# Side-chain requirements of a minibinder for carboxymuconolactone decarboxylase

The target is a bacterial carboxymuconolactone decarboxylase.

Target sequence: MARVPYLDQSDLPPEHQDILSRPIALNRAMANSPNAARAMTGLATYIRHKSKLDPRLRELAILQVGYLAKSPYEYSHHVKLGREFGVSDDDIRAIGEETAGRPTKLDPLAKTVLRAAREMTNDLAMSDETFATLEKALGRENVIDLTLAIAFYNAVVRLLGTLQIDVEPEYQTYLEQHPLPR

Starting binder sequence: RSVDDLGRELSPIIDAYEKHMDDPEKWPEGREAFESILEDLQEAKAEREAEFAAGTAPDMAELAQEINSLSSMIAKTRFFLREIAEKEAAHQ

Computed backbone of the complex, before any changes:
Amino acid sequence: MARVPYLDQSDLPPEHQDILSRPIALNRAMANSPNAARAMTGLATYIRHKSKLDPRLRELAILQVGYLAKSPYEYSHHVKLGREFGVSDDDIRAIGEETAGRPTKLDPLAKTVLRAAREMTNDLAMSDETFATLEKALGRENVIDLTLAIAFYNAVVRLLGTLQIDVEPEYQTYLEQHPLPR
Amino acid sequence: RSVDDLGRELSPIIDAYEKHMDDPEKWPEGREAFESILEDLQEAKAEREAEFAAGTAPDMAELAQEINSLSSMIAKTRFFLREIAEKEAAHQ
């Protein structure tokens, strides 16, 4: 049960109604502060749509954050979105195995991206080795964008948890297919 | 043409779509813009794939990065086209 109302476009003055063009529950809750919602959407738009970072790697990093945070909202949404960008069901199942330190069939770059998300989430910074490997493989601009995505989605899971944002009914199936551990 | 020029062309198409995505009267305009740039992106990628296969580029690593960037832009363009199609189907 969310701690703030889920707003609709009609609840907003006309100059703010476009912030709910994508009316997911997170956006509807954040619209209680329209300028904050707009700023957050601007950063999300860069990460999702304008960054040159490989979108499969982006989605894997976000899923790893959601997995570590045990965030059903972030995880369910990015299972769906990850499929649009080449994250297979096998890739998703591998996230738990990689987190536990067990071998998987993931490609080496994907493994390093998941490790970066774990290090930043658990240790608040990438290790020197992880950063150097990613900068060499992705180039400087893309390692910055990956770092930004991991940092931003760590903020998102804290917003979701604090505001107690409900998973929308249409996303429940993705949690059934790929449940989070207790 | 160049990867940077195509990126500069794609960005405002995304911005316009995002701004008007809840207006069904604007969906055909968005679809046409995405379809047009998709053709340009695919052509630019095919040209570079041929150059990569021929081994003629002065910097093969840079060429590979351009191919990857074009692939990323194609994936994003296809995502938006699918989203428009889903909205059109649901609007019926």
């Amino acid at each position: 049960m969310a701690r703030v109302p889920y707003l609709d476009q009609s609840d907003l003055p006309p100059e703010h109604q476009d912030i709910l063009s994508r009316p997911i529950a997170l956006n509807r809750a954040m619209a209680n502060s329209p300028n904050a919602a707009r700023a957050m959407t601007g950063l999300a738009t860069y990460i999702r749509h304008k960054s040159k970072l490989d979108p499969r790697l982006r989605e894997l990093a976000i899923l790893q954050v959601g997995y570590l945070a045990k965030s059903p909202y972030e995880y369910s949404h990015h299972v769906k979105l990850g499929r649009e960008f080449g994250v297979s069901d096998d890739d998703i199942r591998a996230i738990g195995e990689e987190t536990a330190g067990r071998p998987t069939k993931l490609d080496p770059l994907a493994k390093t991206v998941l490790r970066a998300a774990r290090e930043m989430t658990n240790d608040l910074a990438m290790s020197d080795e992880t950063f150097a490997t990613l900068e060499k493989a992705l180039g400087r601009e893309n390692v910055i964008d990956l770092t930004l995505a991991i940092a931003f989605y760590n903020a998102v899971v804290r917003l979701l948890g604090t505001l107690q944002i409900d998973v929308e009914p249409e996303y429940q199936t993705y949690l059934e297919q790929h449940p989070l551990p207790r | 043409r160049s990867v940077d020029d195509l990126g500069r062309e794609l960005s405002p198409i995304i911005d316009a779509y995002e701004k008007h995505m809840d207006d069904p009267e604007k969906w055909p305009e968005g679809r046409e813009a995405f379809e047009s740039i998709l053709e340009d992106l695919q052509e630019a990628k095919a040209e570079r794939e041929a150059e990569f296969a021929a081994g003629t580029a002065p910097d093969m690593a840079e060429l590979a990065q351009e191919i990857n960037s074009l692939s990323s832009m194609i994936a994003k363009t296809r995502f938006f086209l699918r989203e428009i199609a889903e909205k059109e189907a649901a609007h019926q």

All structures and effects on binding described here are computed predictions, and none has been measured in the laboratory.

## The first helix and the adjoining loop

The starting binder serves as the first template, the sequence on which a swap is made and against which it is judged. M21D replaces a loop methionine that rests against target S21 and R22. With this swap, the binder is predicted to end up binding far worse. It can no longer be placed on the target with confidence, so no new contacts can be assigned. A short, charged aspartate probably cannot supply the nonpolar surface of methionine, and M21 stays.

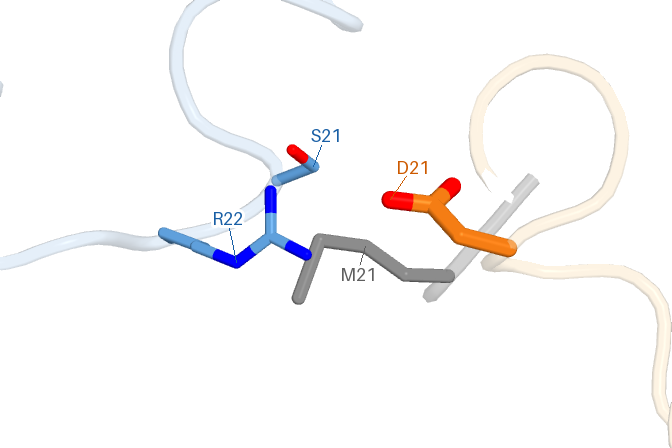
M21D beside target S21 and R22, with the old side chain in gray, the new one in orange and target residues in blue. Only one of the repeated predictions is pictured each time, with dashes for its possible hydrogen bonds; the text follows the consensus of the predictions, so the two can differ.

On helix 1, S11T adds a methyl group to a serine that only grazes target K50. The predicted effect is to leave binding much as it is. T11 makes no persistent contact with the target, which suggests that little depends on so light a touch. The template keeps S11.

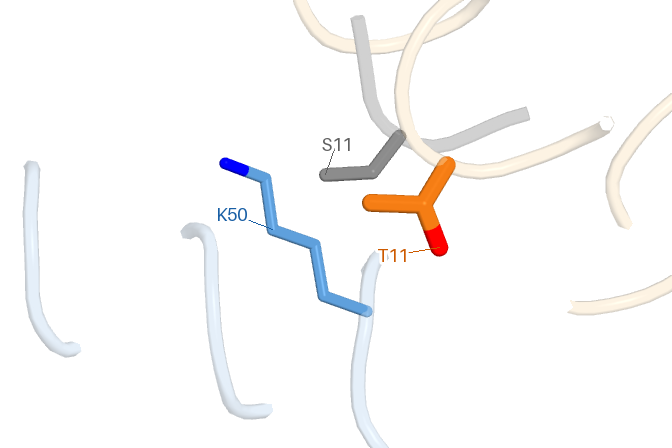
The S11T swap, shown with target K50.

Back in the loop, D22T replaces an aspartate that hydrogen bonds to target Q9. Under this swap, the computed affinity moves upward. T22 lies against target S21, and the backbone of binder E18 gains a hydrogen bond to the same serine. A small, neutral side chain may let the loop settle more closely there. This design becomes the template.

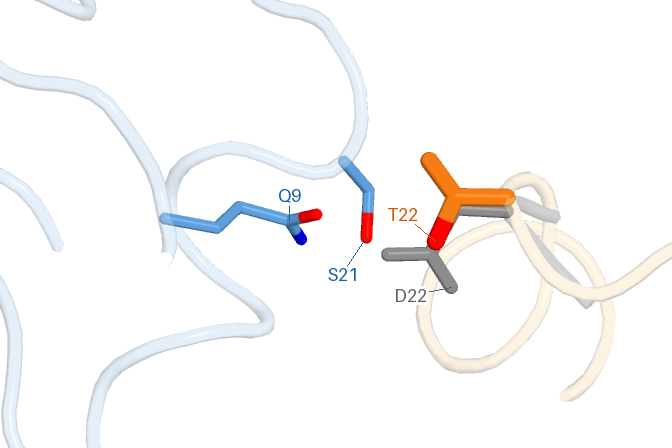
The D22T swap, with target Q9 and S21.

T22K exchanges that threonine, and its contact with target S21, for a long, positively charged lysine. Against the target, this variant is predicted to perform far worse than the template. No reliable bound arrangement emerges, leaving the cause uncertain. Since threonine outranks both aspartate and lysine, the position seems to prefer a compact, uncharged residue, and T22 is retained.

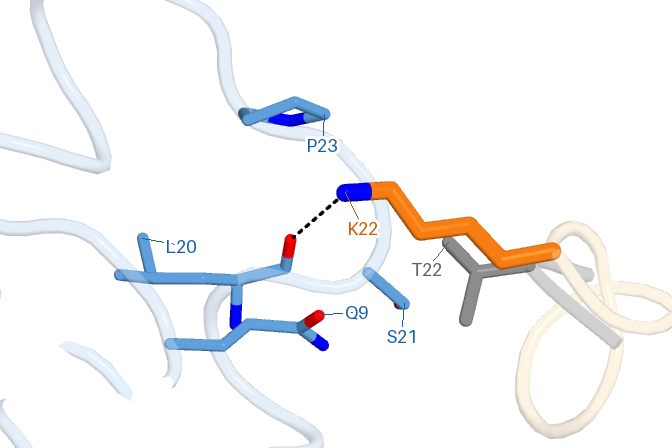
The T22K swap among target Q9, L20, S21 and P23.

## The binding face of the third helix

R82P puts proline into helix 3 in place of an arginine that forms a salt bridge with target E84. The variant shows much poorer predicted binding and is set aside. The modelled complex is too uncertain to inspect. Proline removes the positive charge and also lacks the amide hydrogen that a helix needs, so either a lost ion pair or a distorted backbone could be responsible.

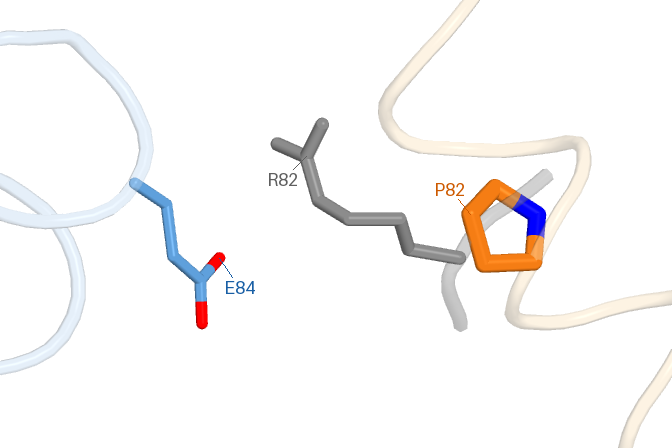
The R82P swap, shown with target E84.

A75G removes the methyl group through which this helix 3 position touches target F85. Here the binder ends up with weaker predicted binding. G75 only brushes the ring, and binder S72 loses its hydrogen bond to the backbone of target K52. Alanine probably fills a small nonpolar space while holding the helix more firmly than flexible glycine can. The template keeps A75.

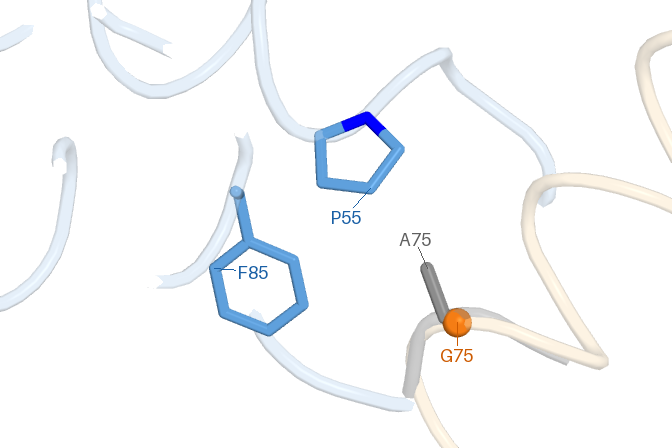
The A75G swap, with target P55 and F85.

K76Y replaces a lysine that leans on target H49 and hydrogen bonds to the backbone of target S51, but also brings its positive charge near that of target R58. What the swap does to modelled binding is strengthen it. Y76 contacts target R48, H49, K50, P55 and F85, and hydrogen bonds to target R58 and the backbone of target S51 and L53. Elsewhere, binder V3 and S72 come to lie against target K52, and binder E18 gains a hydrogen bond to target T45. Tyrosine plausibly relieves the repulsion while filling the site with a ring that still carries a polar tip. It joins T22 in the template.

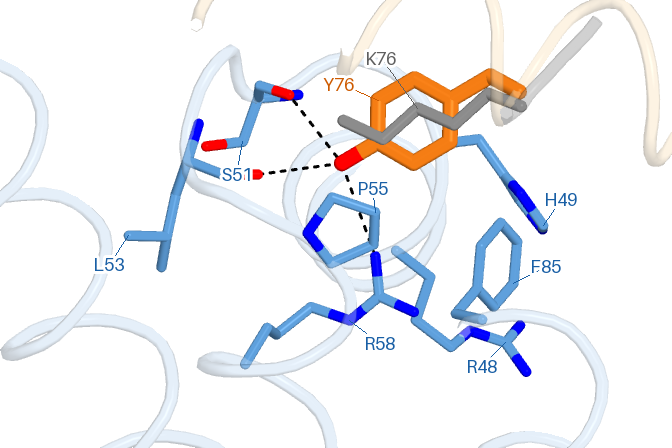
The K76Y swap amid target R48, H49, S51, L53, P55, R58 and F85.

Further along the helix, E83H replaces a glutamate that pairs with target R22. Under this swap, the predicted affinity drops steeply. H83 finds no lasting partner, and the salt bridge from binder E18 to target R22 also disappears, although the backbone of binder K19 gains a hydrogen bond to target S21. A largely neutral histidine is presumably unable to hold the arginine in place, and E83 is retained.

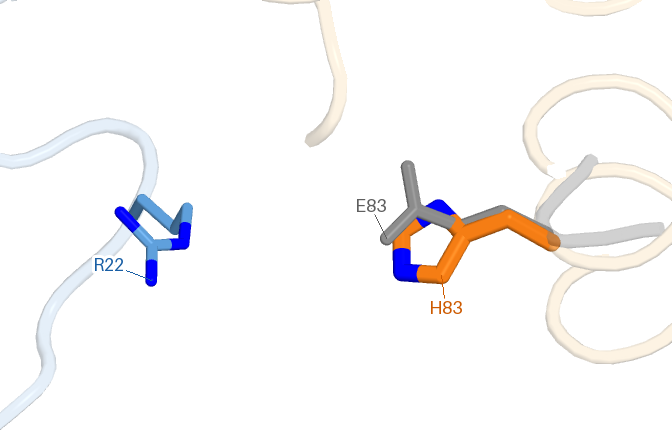
The E83H swap, shown with target R22.

S72I introduces a branched, nonpolar side chain where serine touches target K52 and hydrogen bonds to the backbone of target K52 and L53. The variant is expected to perform far worse than the template. I72 reaches target P55, and binder K19 meets target D18, but the serine's hydrogen bonds are gone. Binder V3 also parts from target K52, binder A75 parts from target F85, and binder Y76 loses its bond to the backbone of target S51. The added bulk seems to unseat neighbouring contacts, and S72 stays.

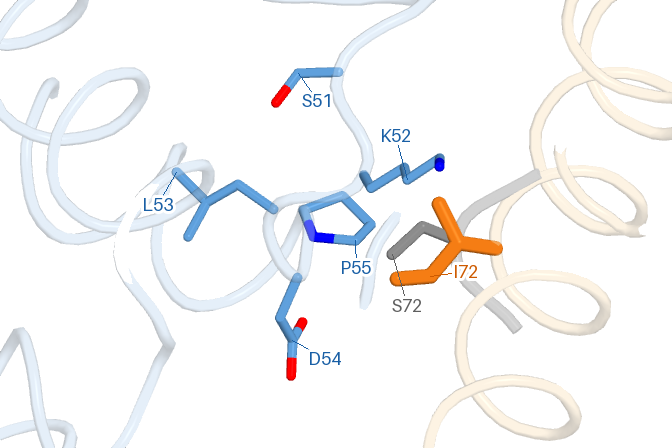
The S72I swap beside target S51, K52, L53, D54 and P55.

## The end and flank of the third helix

Near the binder's C terminus, A89E adds a negative charge where alanine has no regular contact with the target. The variant shows essentially unchanged predicted binding. E89 likewise stays clear of the target, probably too distant to matter. A contact between binder K19 and target D18 appears without evident benefit, and the swap is not kept.

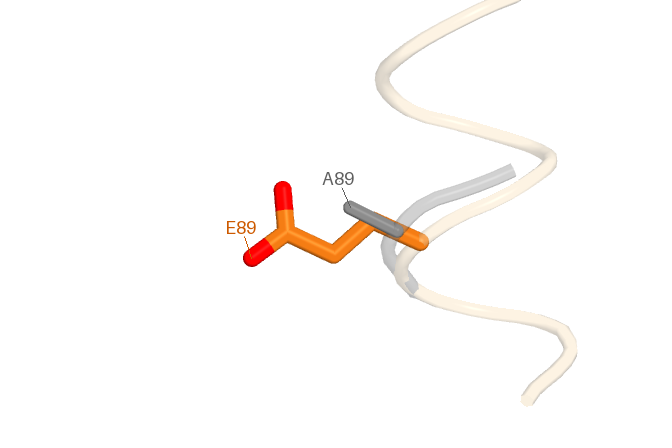
The A89E swap, with no target residue near enough to be drawn.

M73F places an aromatic ring at another helix 3 position that does not consistently reach the target. In this case the binder is predicted to end up binding better. F73 settles against target K52, although binder Y76 loses its hydrogen bond to target R58. The rigid ring may cover the hydrocarbon stretch of the lysine more steadily than a flexible methionine does. F73 enters the template alongside T22 and Y76.

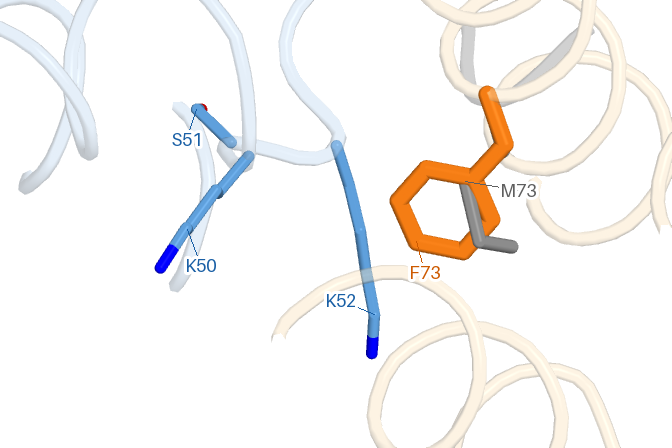
The M73F swap, with target K50, S51 and K52.

F73Y adds a hydroxyl to the ring that now lies on target K52. Its computed effect is to leave binding about where it is. Y73 makes the same contact, suggesting that the ring is the useful feature and that the hydroxyl adds little. The template retains F73.

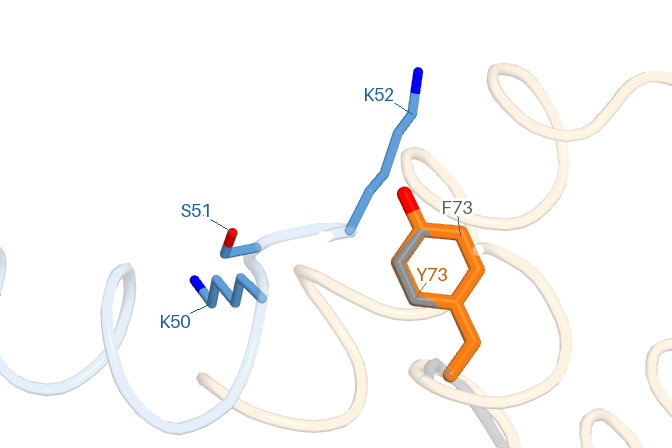
The F73Y swap beside target K50, S51 and K52.

## Across both binding helices

On helix 1, E18M replaces a glutamate that forms a salt bridge with target R22, a hydrogen bond to target T45 and, through its backbone, another to target S21. Under this swap, the predicted affinity hardly moves. M18 keeps the backbone bond and rests against target T45, while binder Y76 loses its bond to the backbone of target L53. Nonpolar contact may offset the missing polar interactions, or this salt bridge may matter little while binder E83 still engages the arginine. E18 remains.

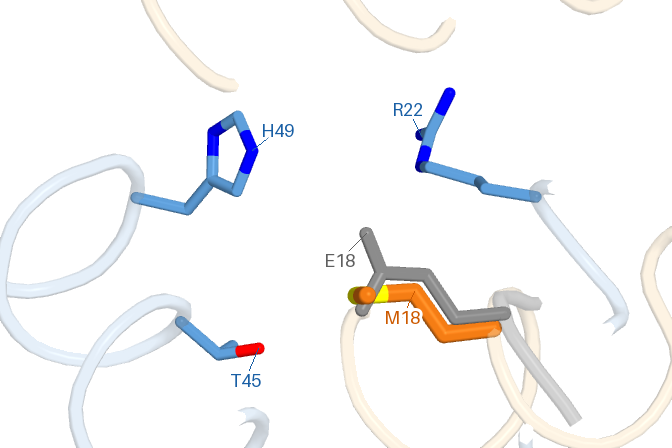
The E18M swap, with target R22, T45 and H49.

Y76L substitutes leucine for the helix 3 tyrosine, which now touches target R48, H49, K50, S51, P55 and F85 and hydrogen bonds to the backbone of target S51 and L53. Against the target, the modelled variant performs worse than the template. L76 contacts only target H49 and F85. Binder S72 loses its bond to the backbone of target L53, and binder E18 shifts a hydrogen bond from target T45 to target H49. An uncharged side chain is apparently not enough to match the reach and hydroxyl of tyrosine, which stays.

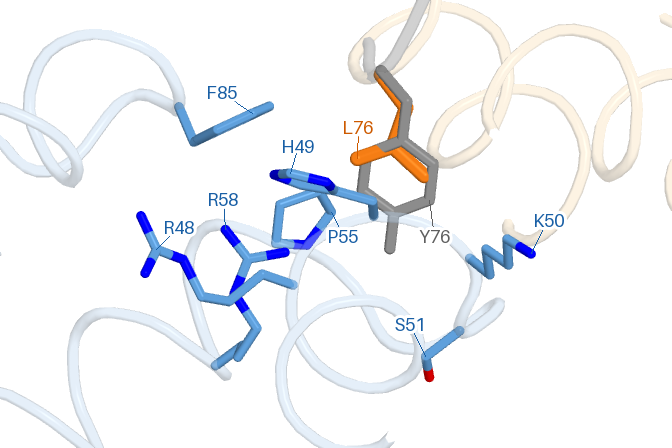
The Y76L swap amid target R48, H49, K50, S51, P55, R58 and F85.

K19E reverses the charge of a helix 1 lysine that lies against target D18. The variant shows about the same predicted binding. E19 only skims target D18 and S21. The lysine forms no salt bridge with the target, which may explain why the reversal is tolerated. The template is left as it is.

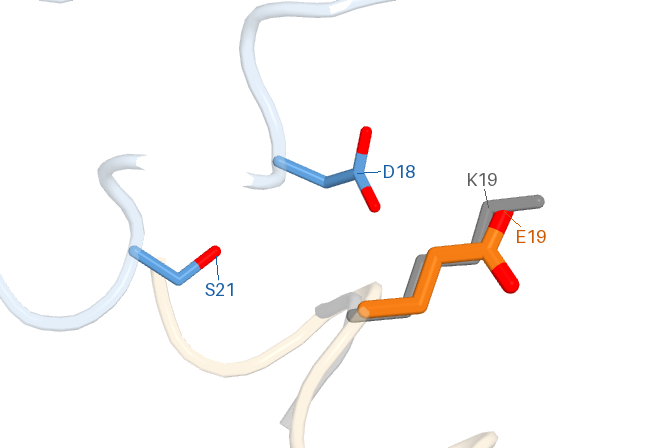
The K19E swap, shown with target D18 and S21.

On helix 3, S69G removes a small side chain that touches target K52. As for this swap, the binder is predicted to end up binding about as well as before. G69 has only a glancing contact with the lysine, and binder D4 comes near the similarly negative target E141. The serine seems to contribute little, though it is kept.

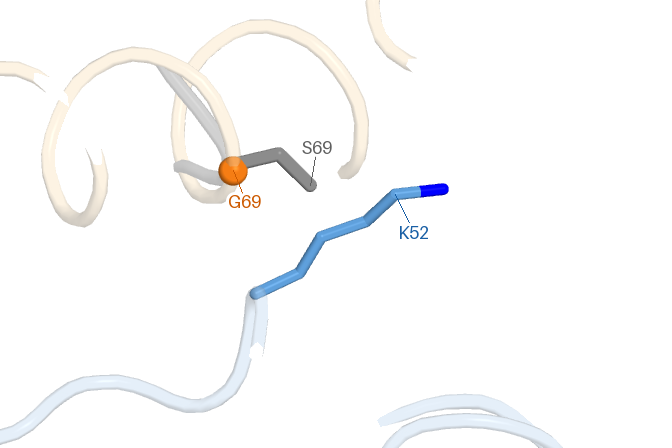
The S69G swap beside target K52.

F80Y adds a hydroxyl to the helix 3 ring that sits against target H49. What this does to predicted binding is leave it roughly as is. Y80 preserves the contact, while binder E18 loses its hydrogen bond to target T45. Either ring appears able to cover the histidine, and the template keeps F80.

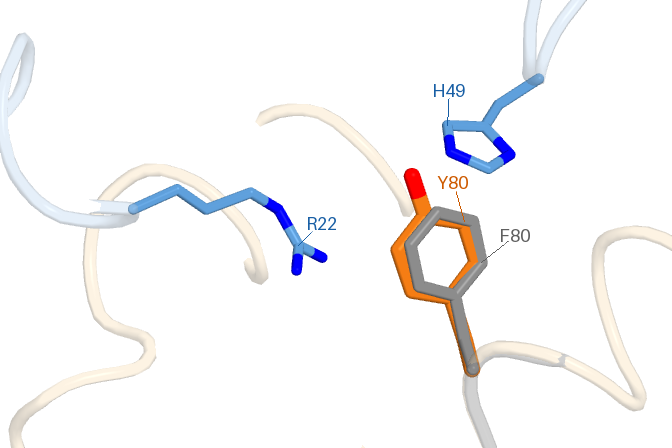
The F80Y swap, with target R22 and H49.

T77A shortens a helix 3 threonine that has no stable partner on the target. Under this swap, the computed affinity stays about level. A77 also remains out of contact, the likely reason for its tolerance. Binder Y76 loses its bond to the backbone of target L53 at no apparent cost, and the swap is not carried forward.

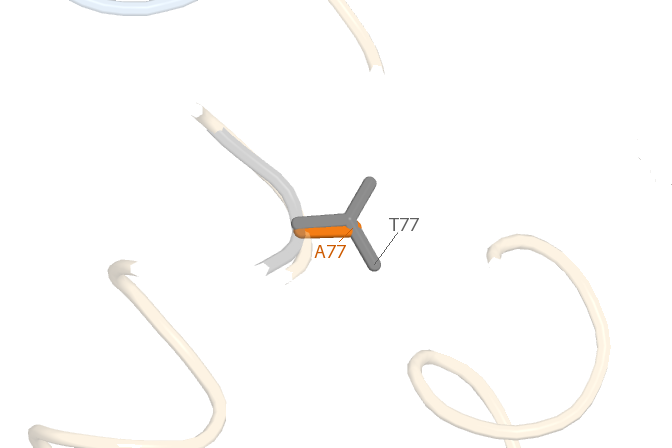
The T77A swap, with no target residue close enough to show.

## The interface as a whole

The best design combines D22T, K76Y and M73F. It is predicted to bind far better than the starting binder, and its interface is modelled with confidence.

Final binder sequence: RSVDDLGRELSPIIDAYEKHMTDPEKWPEGREAFESILEDLQEAKAEREAEFAAGTAPDMAELAQEINSLSSFIAYTRFFLREIAEKEAAHQ

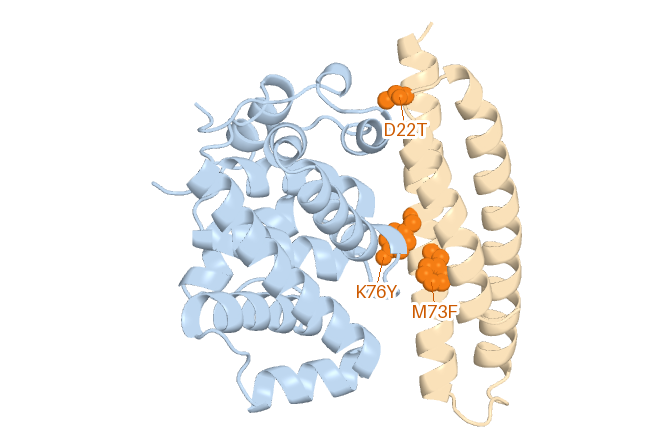
The whole final complex, with the target in pale blue, the binder in pale orange and the side chains changed by D22T, M73F and K76Y as orange spheres.

The predictions favor a binder whose third helix fits closely against the target segment from R48 to P55 and the nearby target F85. On the binder, this means tyrosine at 76, combining broad contact with hydrogen bonds to the target backbone, and phenylalanine or tyrosine at 73 to cover target K52. Small residues complete the fit, with a hydrogen-bonding serine at 72 and alanine at 75. Either phenylalanine or tyrosine serves at 80. Binder F79 touches target H49, L81, E84 and F85, but its contribution is untested, as are the salt bridges from binder D4 and D15 to target K52 and K50, respectively.

Around this centre, the predictions favor binder E83 opposite target R22, binder R82 opposite target E84, and a loop that presents M21 and a compact, neutral T22 to target S21. Binder positions 11, 18, 19, 69, 77 and 89 each tolerate the one swap tried. The changes to avoid, on the computed evidence, are aspartate at 21, a charged residue at 22, branched nonpolar bulk at 72, glycine at 75, lysine or leucine at 76, proline at 82 and histidine in place of the acid at 83.